# Designing a nanobody against a DUF6516 family protein

An acidic protein surface is an awkward place to bind. Its carboxylates are well hydrated, so a partner that covers them must replace the lost water with hydrogen bonds or complementary charge. The site considered here, on a DUF6516 family protein from Thermodesulfobacteriota, combines glutamate-rich helices with loops that offer backbone groups and a few nonpolar side chains.

Target sequence: MLIEEYFRHIGQTIEESCSIINSQLVNDKRSLYIGFIEGKLIFLNGSSLRFMEFVNLKAETKRYKYSYHYQDSDDKLVFRYDMAPHHQEVRTFPHHKHTATGDIIESTAPSLAEVLEEIEDFSE

The binder is a nanobody (VHH) of 115 residues, numbered sequentially along the chain and not by an antibody scheme.

Starting sequence: EVQLVESGGGLVQAGESLRLSCAASGSIAMFGSIGWYRQPPGKQREGVAAINSRDRTSYAESVKGRFAISKANAKNTVYLQMNSLRPEDTAVYYCKVGIYFNSYWGQGTQVTVSS

In silico complex, binder last:
């Protein structure tokens, strides 16, 4: 997969969702397989997701950096996935998830589609 | 290609109810996401309600508690029940479906709520 195809796939995943009412995306192609994308998504219920990914689609670990930061309509954290140097105690270091209570738990690197699915499950 | 046909719009008084229908040419059980949008006069199209393949629903704050989205897979139809209608609900209402990296829109049905 080329990086431009990856960016298009992210945009199409967002377009397919009927719960996203606004999106702002910025991407930067660094090479055929390397690039950066960030975005802000607004949902029907007023919640928001801010995300970024720095990826190499030819590497074994494809994402060098990512964050997904989901807030409710009152701008309170619901969850966050990221890579950070400060939580070496979790088995999946540097990958981890922040919960609404401030807990740090084990997590694999999620895709945007998986994050959107989790967000939709909170909307129940 | 998916074809969508909305119906059930009309002229109603404030406080009344309407039920919109969206008939789909394909099986709605295969759609990843289904939603209702509206375009008020002179304004941009805005989201109203959505339902996904796991039957999880979401609503715009302005309609929450008054509107309900549902689907009937056996009839290949998505519904929007609109209760306690207000003049600001006046708009053309569109259904939208998302499937396999694409989205499809219906033609729209007019809802007019008089005070």
């Amino acid at each position: 997969m080329l990086i431009e195809e990856y960016f298009r796939h992210i945009g199409q995943t967002i377009e397919e969702s009927c719960s996203i009412i606004n999106s702002q995306l910025v991407n930067d192609k660094r090479s055929l397989y390397i690039g950066f994308i960030e975005g802000k998504l607004i949902f029907l219920n007023g919640s928001s997701l801010r995300f970024m990914e720095f990826v190499n689609l030819k590497a074994e670990t494809k994402r060098y950096k990512y964050s997904y930061h989901y807030q409710d309509s009152d701008d309170k954290l619901v969850f966050r996935y990221d890579m950070a140097p400060h939580h070496q105690e979790v088995r999946t270091f540097p990958h981890h998830k922040h919960t609404a209570t401030g807990d740090i738990i084990e997590s694999t690197a999620p895709s945007l589609a998986e994050v959107l699915e989790e967000i939709e499950d909170f909307s129940e | 290609e998916v074809q969508l046909v909305e119906s059930g719009g009309g002229l109603v008084q404030a406080g009344e109810s309407l039920r919109l229908s969206c008939a789909a040419s394909g099986s709605i059980a295969m759609f990843g996401s289904i939603g209702w949008y509206r375009q008020p006069p002179g304004k941009q199209r805005e989201g109203v309600a959505a339902i996904n393949s796991r039957d999880r629903t979401s609503y715009a704050e302005s309609v929450k508690g008054r509107f309900a989205i549902s689907k009937a897979n056996a009839k290949n139809t998505v519904y929007l029940q609109m209760n306690s209608l207000r003049p600001e609900d006046t708009a053309v209402y569109y259904c939208k479906v998302g499937i396999y990296f694409n989205s499809y829109w219906g033609q729209g049905t007019q809802v007019t709520v008089s005070s």

All structures and outcomes here are computed predictions, and none has been checked by experiment. Each variant is compared with the reference, meaning the best design up to that point. Substitutions are always in the binder.

At the outset, binder S33, Y37, A50 and K96 gather around target C18. CDR2 faces target E117, E120 and D121, while CDR3 reaches target Q12 and E15.

## 1. G98R

G98 in CDR3 only grazes target E16 and C18. With arginine here, the design is predicted to bind far worse. The variant has no reliable modelled placement, so its contacts cannot be read. A positive charge suits an acidic surface in principle, but this position may lack room for it.

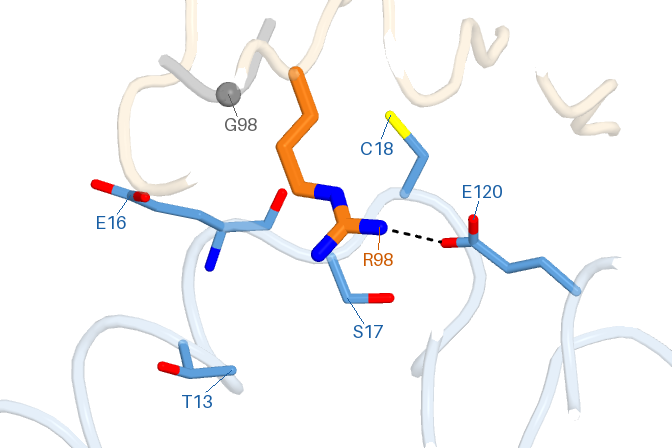
G98R is shown near target E16, S17 and C18, with the old side chain gray, the new one orange and target residues blue. In every panel, a dashed line is a polar contact in that particular model; the text follows the consensus of the predictions, so the two can differ.

## 2. F101R

F101 in CDR3 rests against target Q12. The modelled interface improves greatly with arginine, and this variant becomes the reference. R101 keeps the Q12 contact, lies against target H9 and hydrogen-bonds to H9 and T13, although binder R54 loses its packing and salt bridge with target E117. A long side chain tipped with hydrogen-bond donors probably suits this polar helix better than a phenyl ring does.

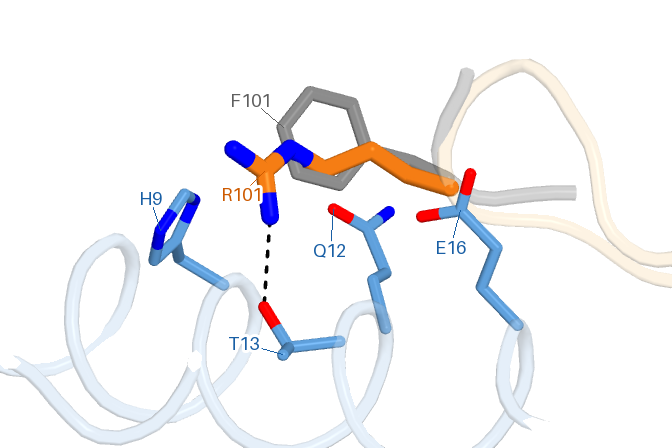
F101R is shown with target H9, Q12, T13 and E16.

## 3. R56K

R56 in CDR2 lies against target D121 and E124, forming a salt bridge with the latter. Lysine is predicted to be tolerated, with no clear gain, so arginine stays. K56 only brushes target E120 and D121, which suggests that the lost salt bridge contributes little.

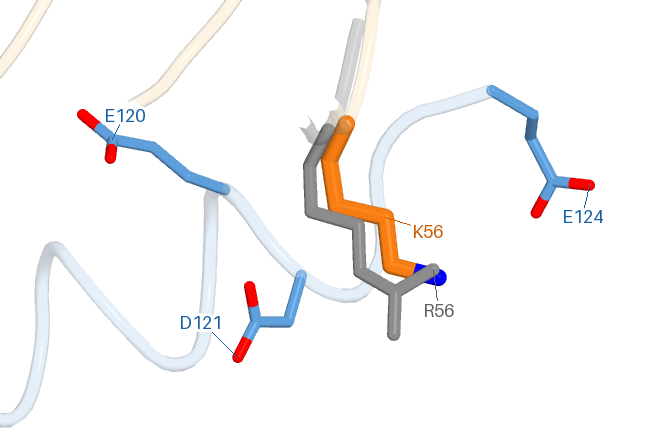
R56K is shown with target E120, D121 and E124.

## 4. G98S

Serine is a modest addition at G98, which lightly contacts target E16 and C18. The substitution is predicted to be severely damaging and is dropped.

S98 touches target E16 and hydrogen-bonds to its backbone. Binder S33 also bonds to that backbone, and R54 regains its salt bridge with target E117. However, binder R101 leaves target Q12, and S103 leaves target E15. Even a small side chain may shift CDR3 enough to outweigh the new bonds.

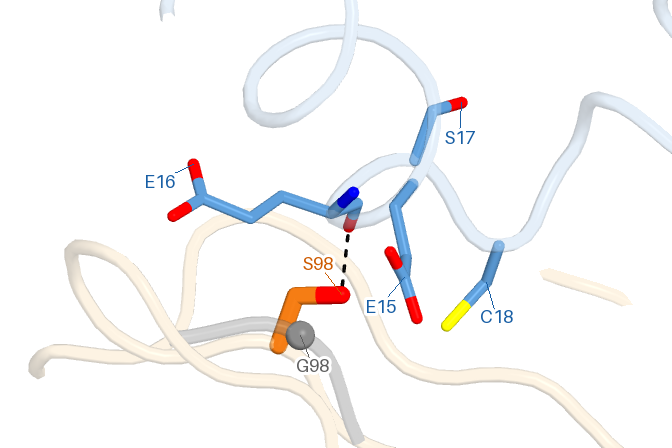
G98S is shown with target E15, E16, S17 and C18.

## 5. N52S

N52 in CDR2 hydrogen-bonds to target E120. The serine variant is predicted to bind better and takes over as the reference, now carrying F101R+N52S.

S52 keeps the bond and also sits snugly against E120. Binder R54 recovers its packing with target E117, R56 shifts its packing from target D121 to E120, and the R101 backbone bonds to target E16. The shorter donor plausibly lets CDR2 settle closer.

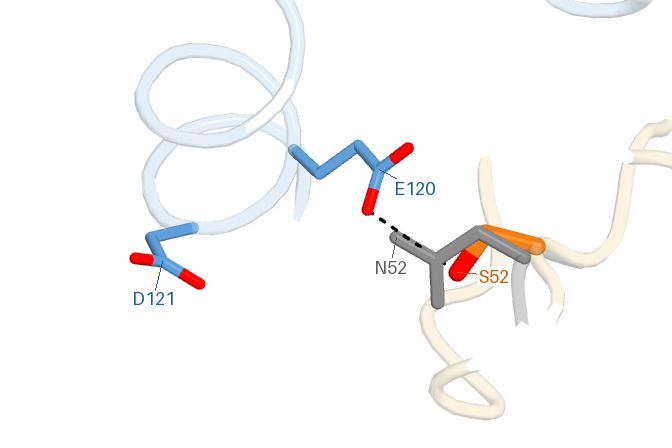
N52S is shown with target E120 and D121.

## 6. G98T

Threonine puts a branched side chain at G98, still in faint contact with target E16 and C18. The modelled interface deteriorates, and glycine is kept. Like serine, T98 touches target E16 and bonds to its backbone, while binder R101 loses its hold on target H9 and its backbone bond to E16. All the replacements tried here fare worse, suggesting that the loop needs glycine's compactness or backbone freedom.

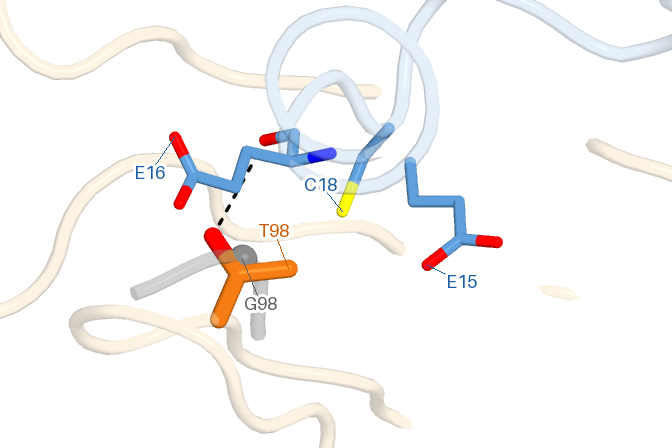
G98T is shown with target E15, E16 and C18.

## 7. R54L

R54 in CDR2 lies along target E117, bonds to its backbone and forms salt bridges with target E120 and D121. Leucine is predicted to bind much more weakly and is not retained. L54 scarcely reaches E117 and D121, and binder S52 loses its bond to E120. A hydrocarbon side chain has nothing to offer these clustered carboxylates, which likely accounts for the loss.

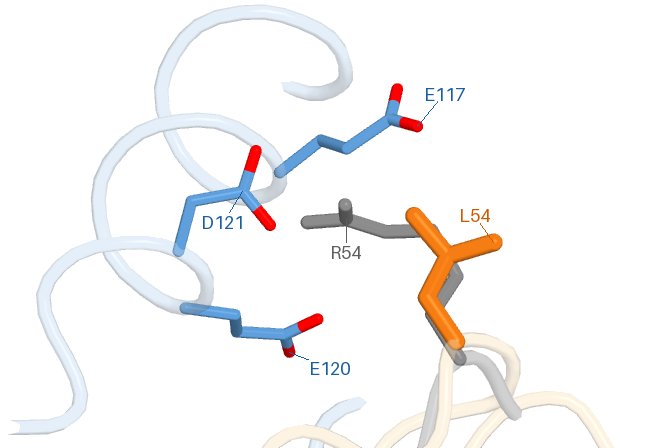
R54L is shown with target E117, E120 and D121.

## 8. R101T

R101 contacts target H9 and Q12, hydrogen-bonds to H9 and uses its backbone to bond to target E16. The threonine variant is far inferior by the score, so the reference stands. Only the Q12 contact survives. Threonine is polar but apparently too short, and, like phenylalanine, it does not engage H9.

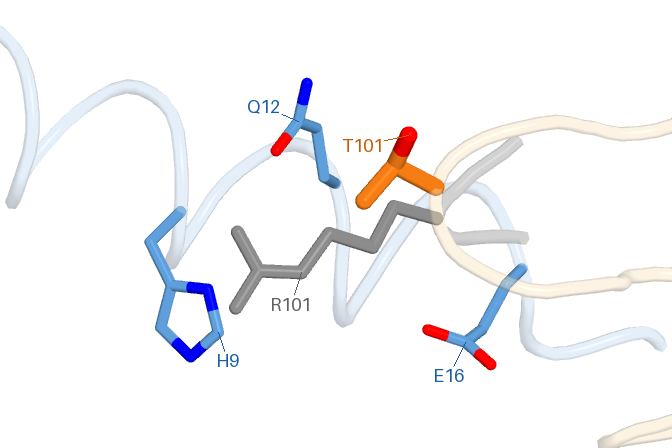
R101T is shown with target H9, Q12 and E16.

## 9. V97Y

V97 in CDR3 makes marginal contact with target C18. Tyrosine here is predicted to be highly damaging, and valine stays. Y97 finds no consistent partner on the target. The contacts do not explain so large a loss, though the ring might disturb the base of CDR3.

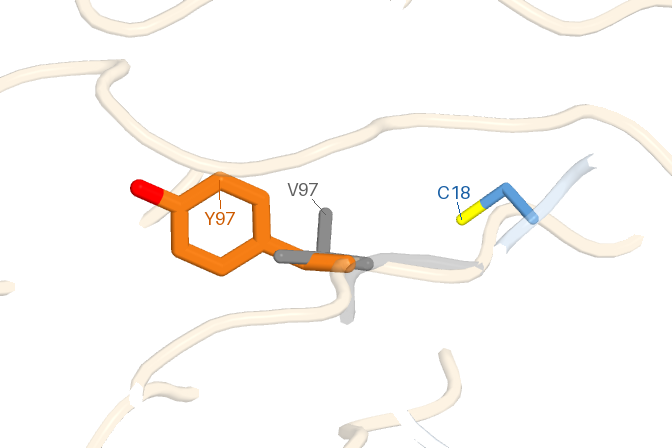
V97Y is shown with target C18.

## 10. R54Q

Glutamine offers a neutral amide in place of R54, which engages target E117, E120 and D121. This variant is predicted to bind worse and is set aside. Q54 merely skims E117, and binder R101 loses its bond to target H9. The penalty is smaller than with leucine, but polarity alone seems unable to replace arginine's charge and reach.

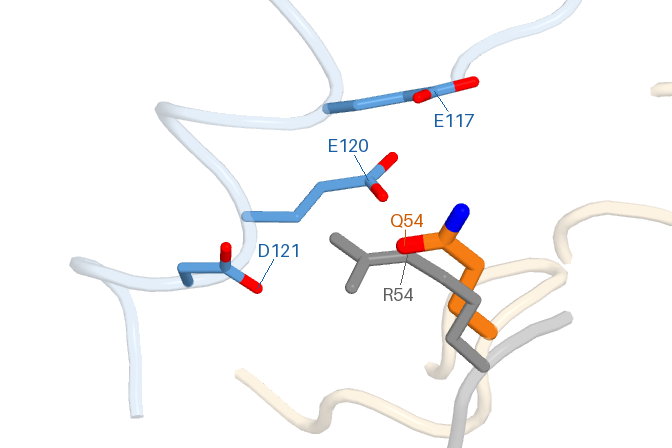
R54Q is shown with target E117, E120 and D121.

## 11. Y59M

Y59 in CDR2 sits at the fringe of target L44 and N45. Methionine leaves predicted binding essentially unchanged, and the reference keeps tyrosine. M59 is just as loosely engaged, and binder R101 loses its packing against target H9 at no evident cost. The ring at position 59 appears to add little.

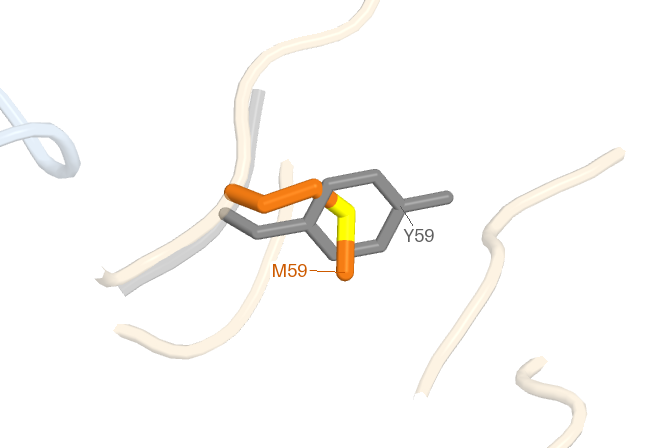
Y59M is shown with no target residue near enough to be drawn.

## 12. T57A

T57 in CDR2 hydrogen-bonds through its backbone to target E124. Alanine is predicted to bind more weakly, so threonine remains. A57 still bonds to E124, backbone to backbone, and the contacts give no clear reason for the decline. Threonine's branched side chain may help maintain the local extended conformation.

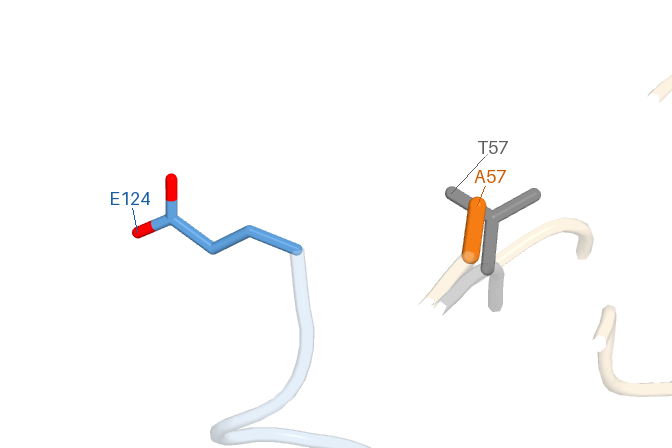
T57A is shown with target E124.

## 13. S58M

S58 in CDR2 lies just within reach of target S19, L44 and S123. Methionine is predicted to be advantageous, and the reference becomes F101R+N52S+S58M. M58 nestles against target S19, F43, L44, N45 and S123. Its flexible, nonpolar side chain probably fills a partly hydrophobic recess that serine leaves open.

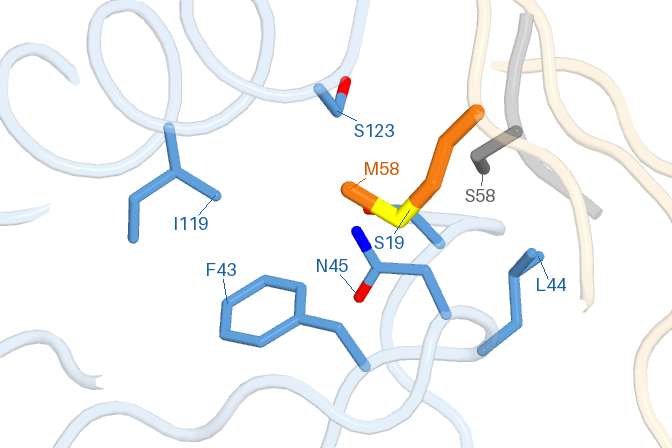
S58M is shown with target S19, F43, L44, N45, I119 and S123.

## 14. Y59W

Tryptophan enlarges the ring of Y59, which hardly meets target L44 and N45. The modelled interface is about as good as before, and the substitution is not carried forward. W59 comes no closer to a firm contact, although binder K96 gains a bond to the backbone of target S17. As with methionine, the side chain seems too peripheral to matter.

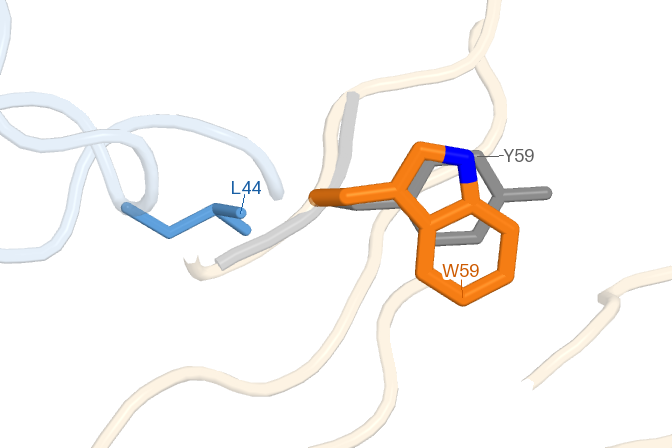
Y59W is shown with target L44.

## 15. R56L

In the current reference, R56 rests on target E120 and forms a salt bridge with target D121. Leucine is predicted to be tolerated but brings no advantage, so arginine is retained. L56 lies against target E120, D121 and E124, and this packing may offset the missing salt bridge. Unlike nearby R54, position 56 does not appear to need its charge.

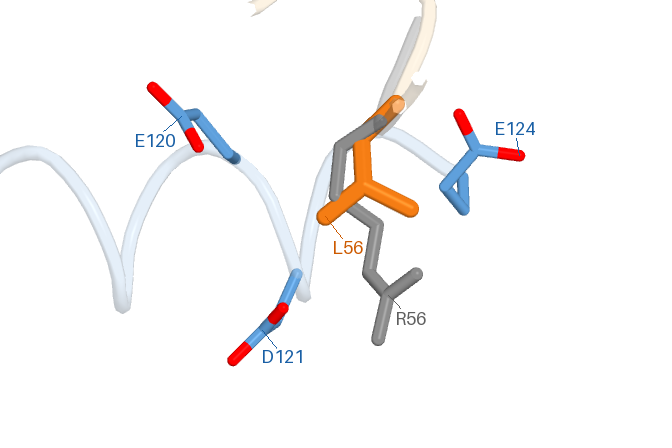
R56L is shown with target E120, D121 and E124.

## 16. G35N

G35 in CDR1 is in slight contact with target C18. The modelled interface deteriorates sharply with asparagine, and glycine stays. N35 presses against C18 and bonds to its backbone, but binder S33 and Y37 both lose their bonds to that backbone, and A50 loses contact with target S19. The added side chain probably takes up space that the target loop needs.

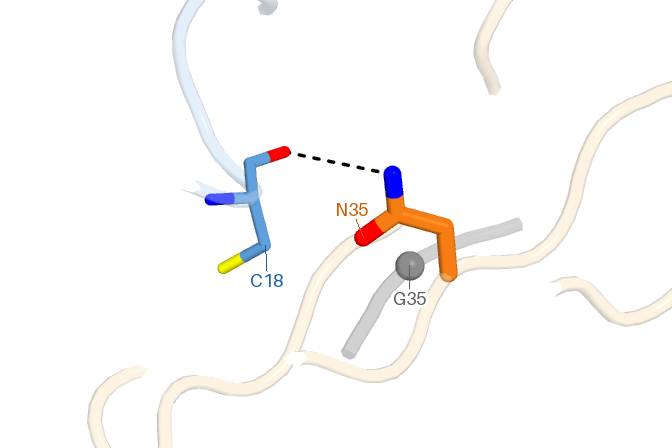
G35N is shown with target C18.

## 17. S33F

S33 in CDR1 touches target C18 and hydrogen-bonds to its backbone. Phenylalanine is predicted to bind far worse, leaving the reference as it is. F33 contacts target S17, C18 and E120 but cannot make the hydroxyl's bond. Binder R54 also loses its bond to the backbone of target E117 and its salt bridge with E120, so the ring may be crowding CDR2.

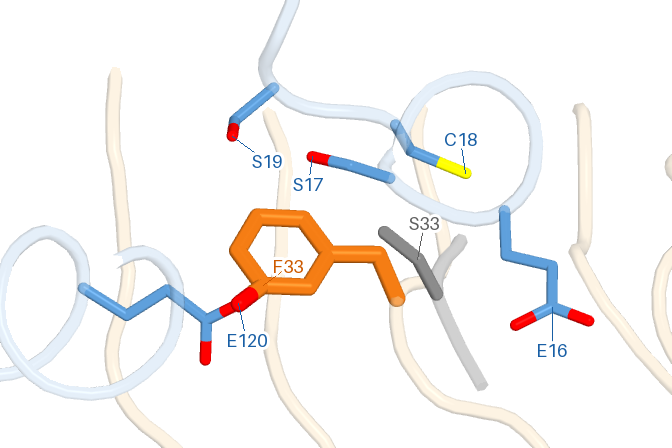
S33F is shown with target E16, S17, C18, S19 and E120.

## 18. S33M

Methionine brings a flexible, unbranched side chain to S33, the partner of target C18 and its backbone. It is predicted to be strongly damaging and is discarded.

M33 touches target C18, S19 and E120, and binder K96 gains a bond to the backbone of target S17. Yet the serine's bond is gone, R54 suffers the same losses as with phenylalanine, and binder S52 lets go of E120. Both results suggest that this position needs a small polar side chain.

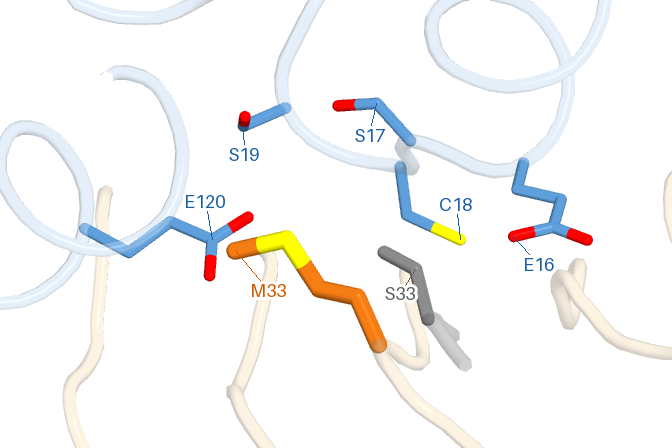
S33M is shown with target E16, S17, C18, S19 and E120.

## 19. Y100H

Y100 in CDR3 has only glancing contact with target E16. Histidine makes no appreciable difference to predicted binding, and tyrosine is kept. The H100 backbone bonds to E16 while the corresponding bond from binder R101 disappears, and binder K96 gains a bond to the backbone of target E15. These exchanges seem roughly to cancel.

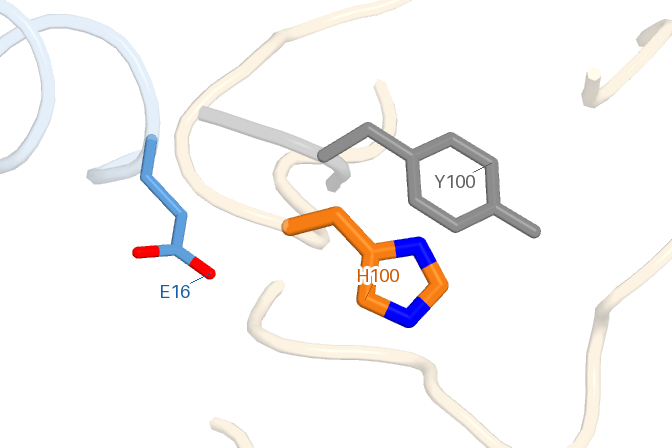
Y100H is shown with target E16.

## The final design

The best design overall is F101R+N52S+S58M, from variant 13. It is predicted to bind far better than the starting nanobody, and its interface is modelled with confidence.

Final sequence: EVQLVESGGGLVQAGESLRLSCAASGSIAMFGSIGWYRQPPGKQREGVAAISSRDRTMYAESVKGRFAISKANAKNTVYLQMNSLRPEDTAVYYCKVGIYRNSYWGQGTQVTVSS

In the final model, binder R101 retains its contact with target Q12 and its backbone bond to target E16. Its earlier bonds to target H9 and T13 are absent, so they are an uncertain explanation for its benefit.

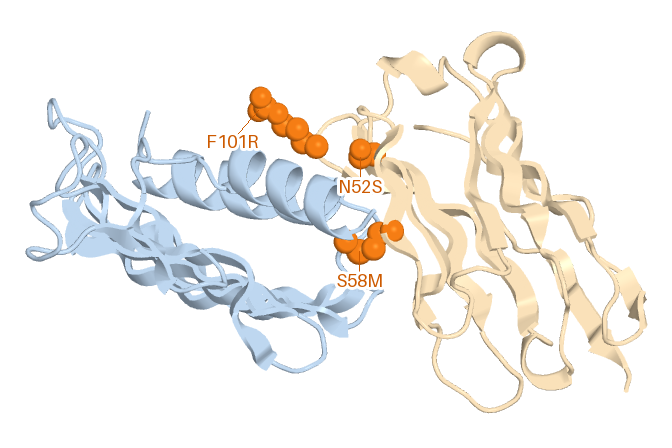
The final complex is shown with the target pale blue, the binder pale orange and the side chains that differ from the start as orange spheres.

## What this target wants from a binder

Around target C18, the predictions favor a close fit built from small residues. Binder S33 and Y37 bond to the target backbone, A50 and K96 provide packing, and positions 35 and 98 do best as glycine.

At the acidic helix bearing target E117, E120 and D121, they favor arginine at binder position 54 and a short hydrogen-bond donor at 52. Beside it, threonine is preferred to alanine at 57, and methionine at 58 suits the patch around target F43 and L44. Along the helix bearing target Q12, the long, polar arginine is favored at 101, with binder S103 bonding to target E15. Binder positions 56, 59 and 100 accept the alternatives tried without clear gain.

The models argue against enlarging binder positions 33, 35, 97 or 98, neutralizing R54 or shortening R101. They also warn against judging a substitution by its own new contacts, since a bond gained near target C18 can cost established ones around it.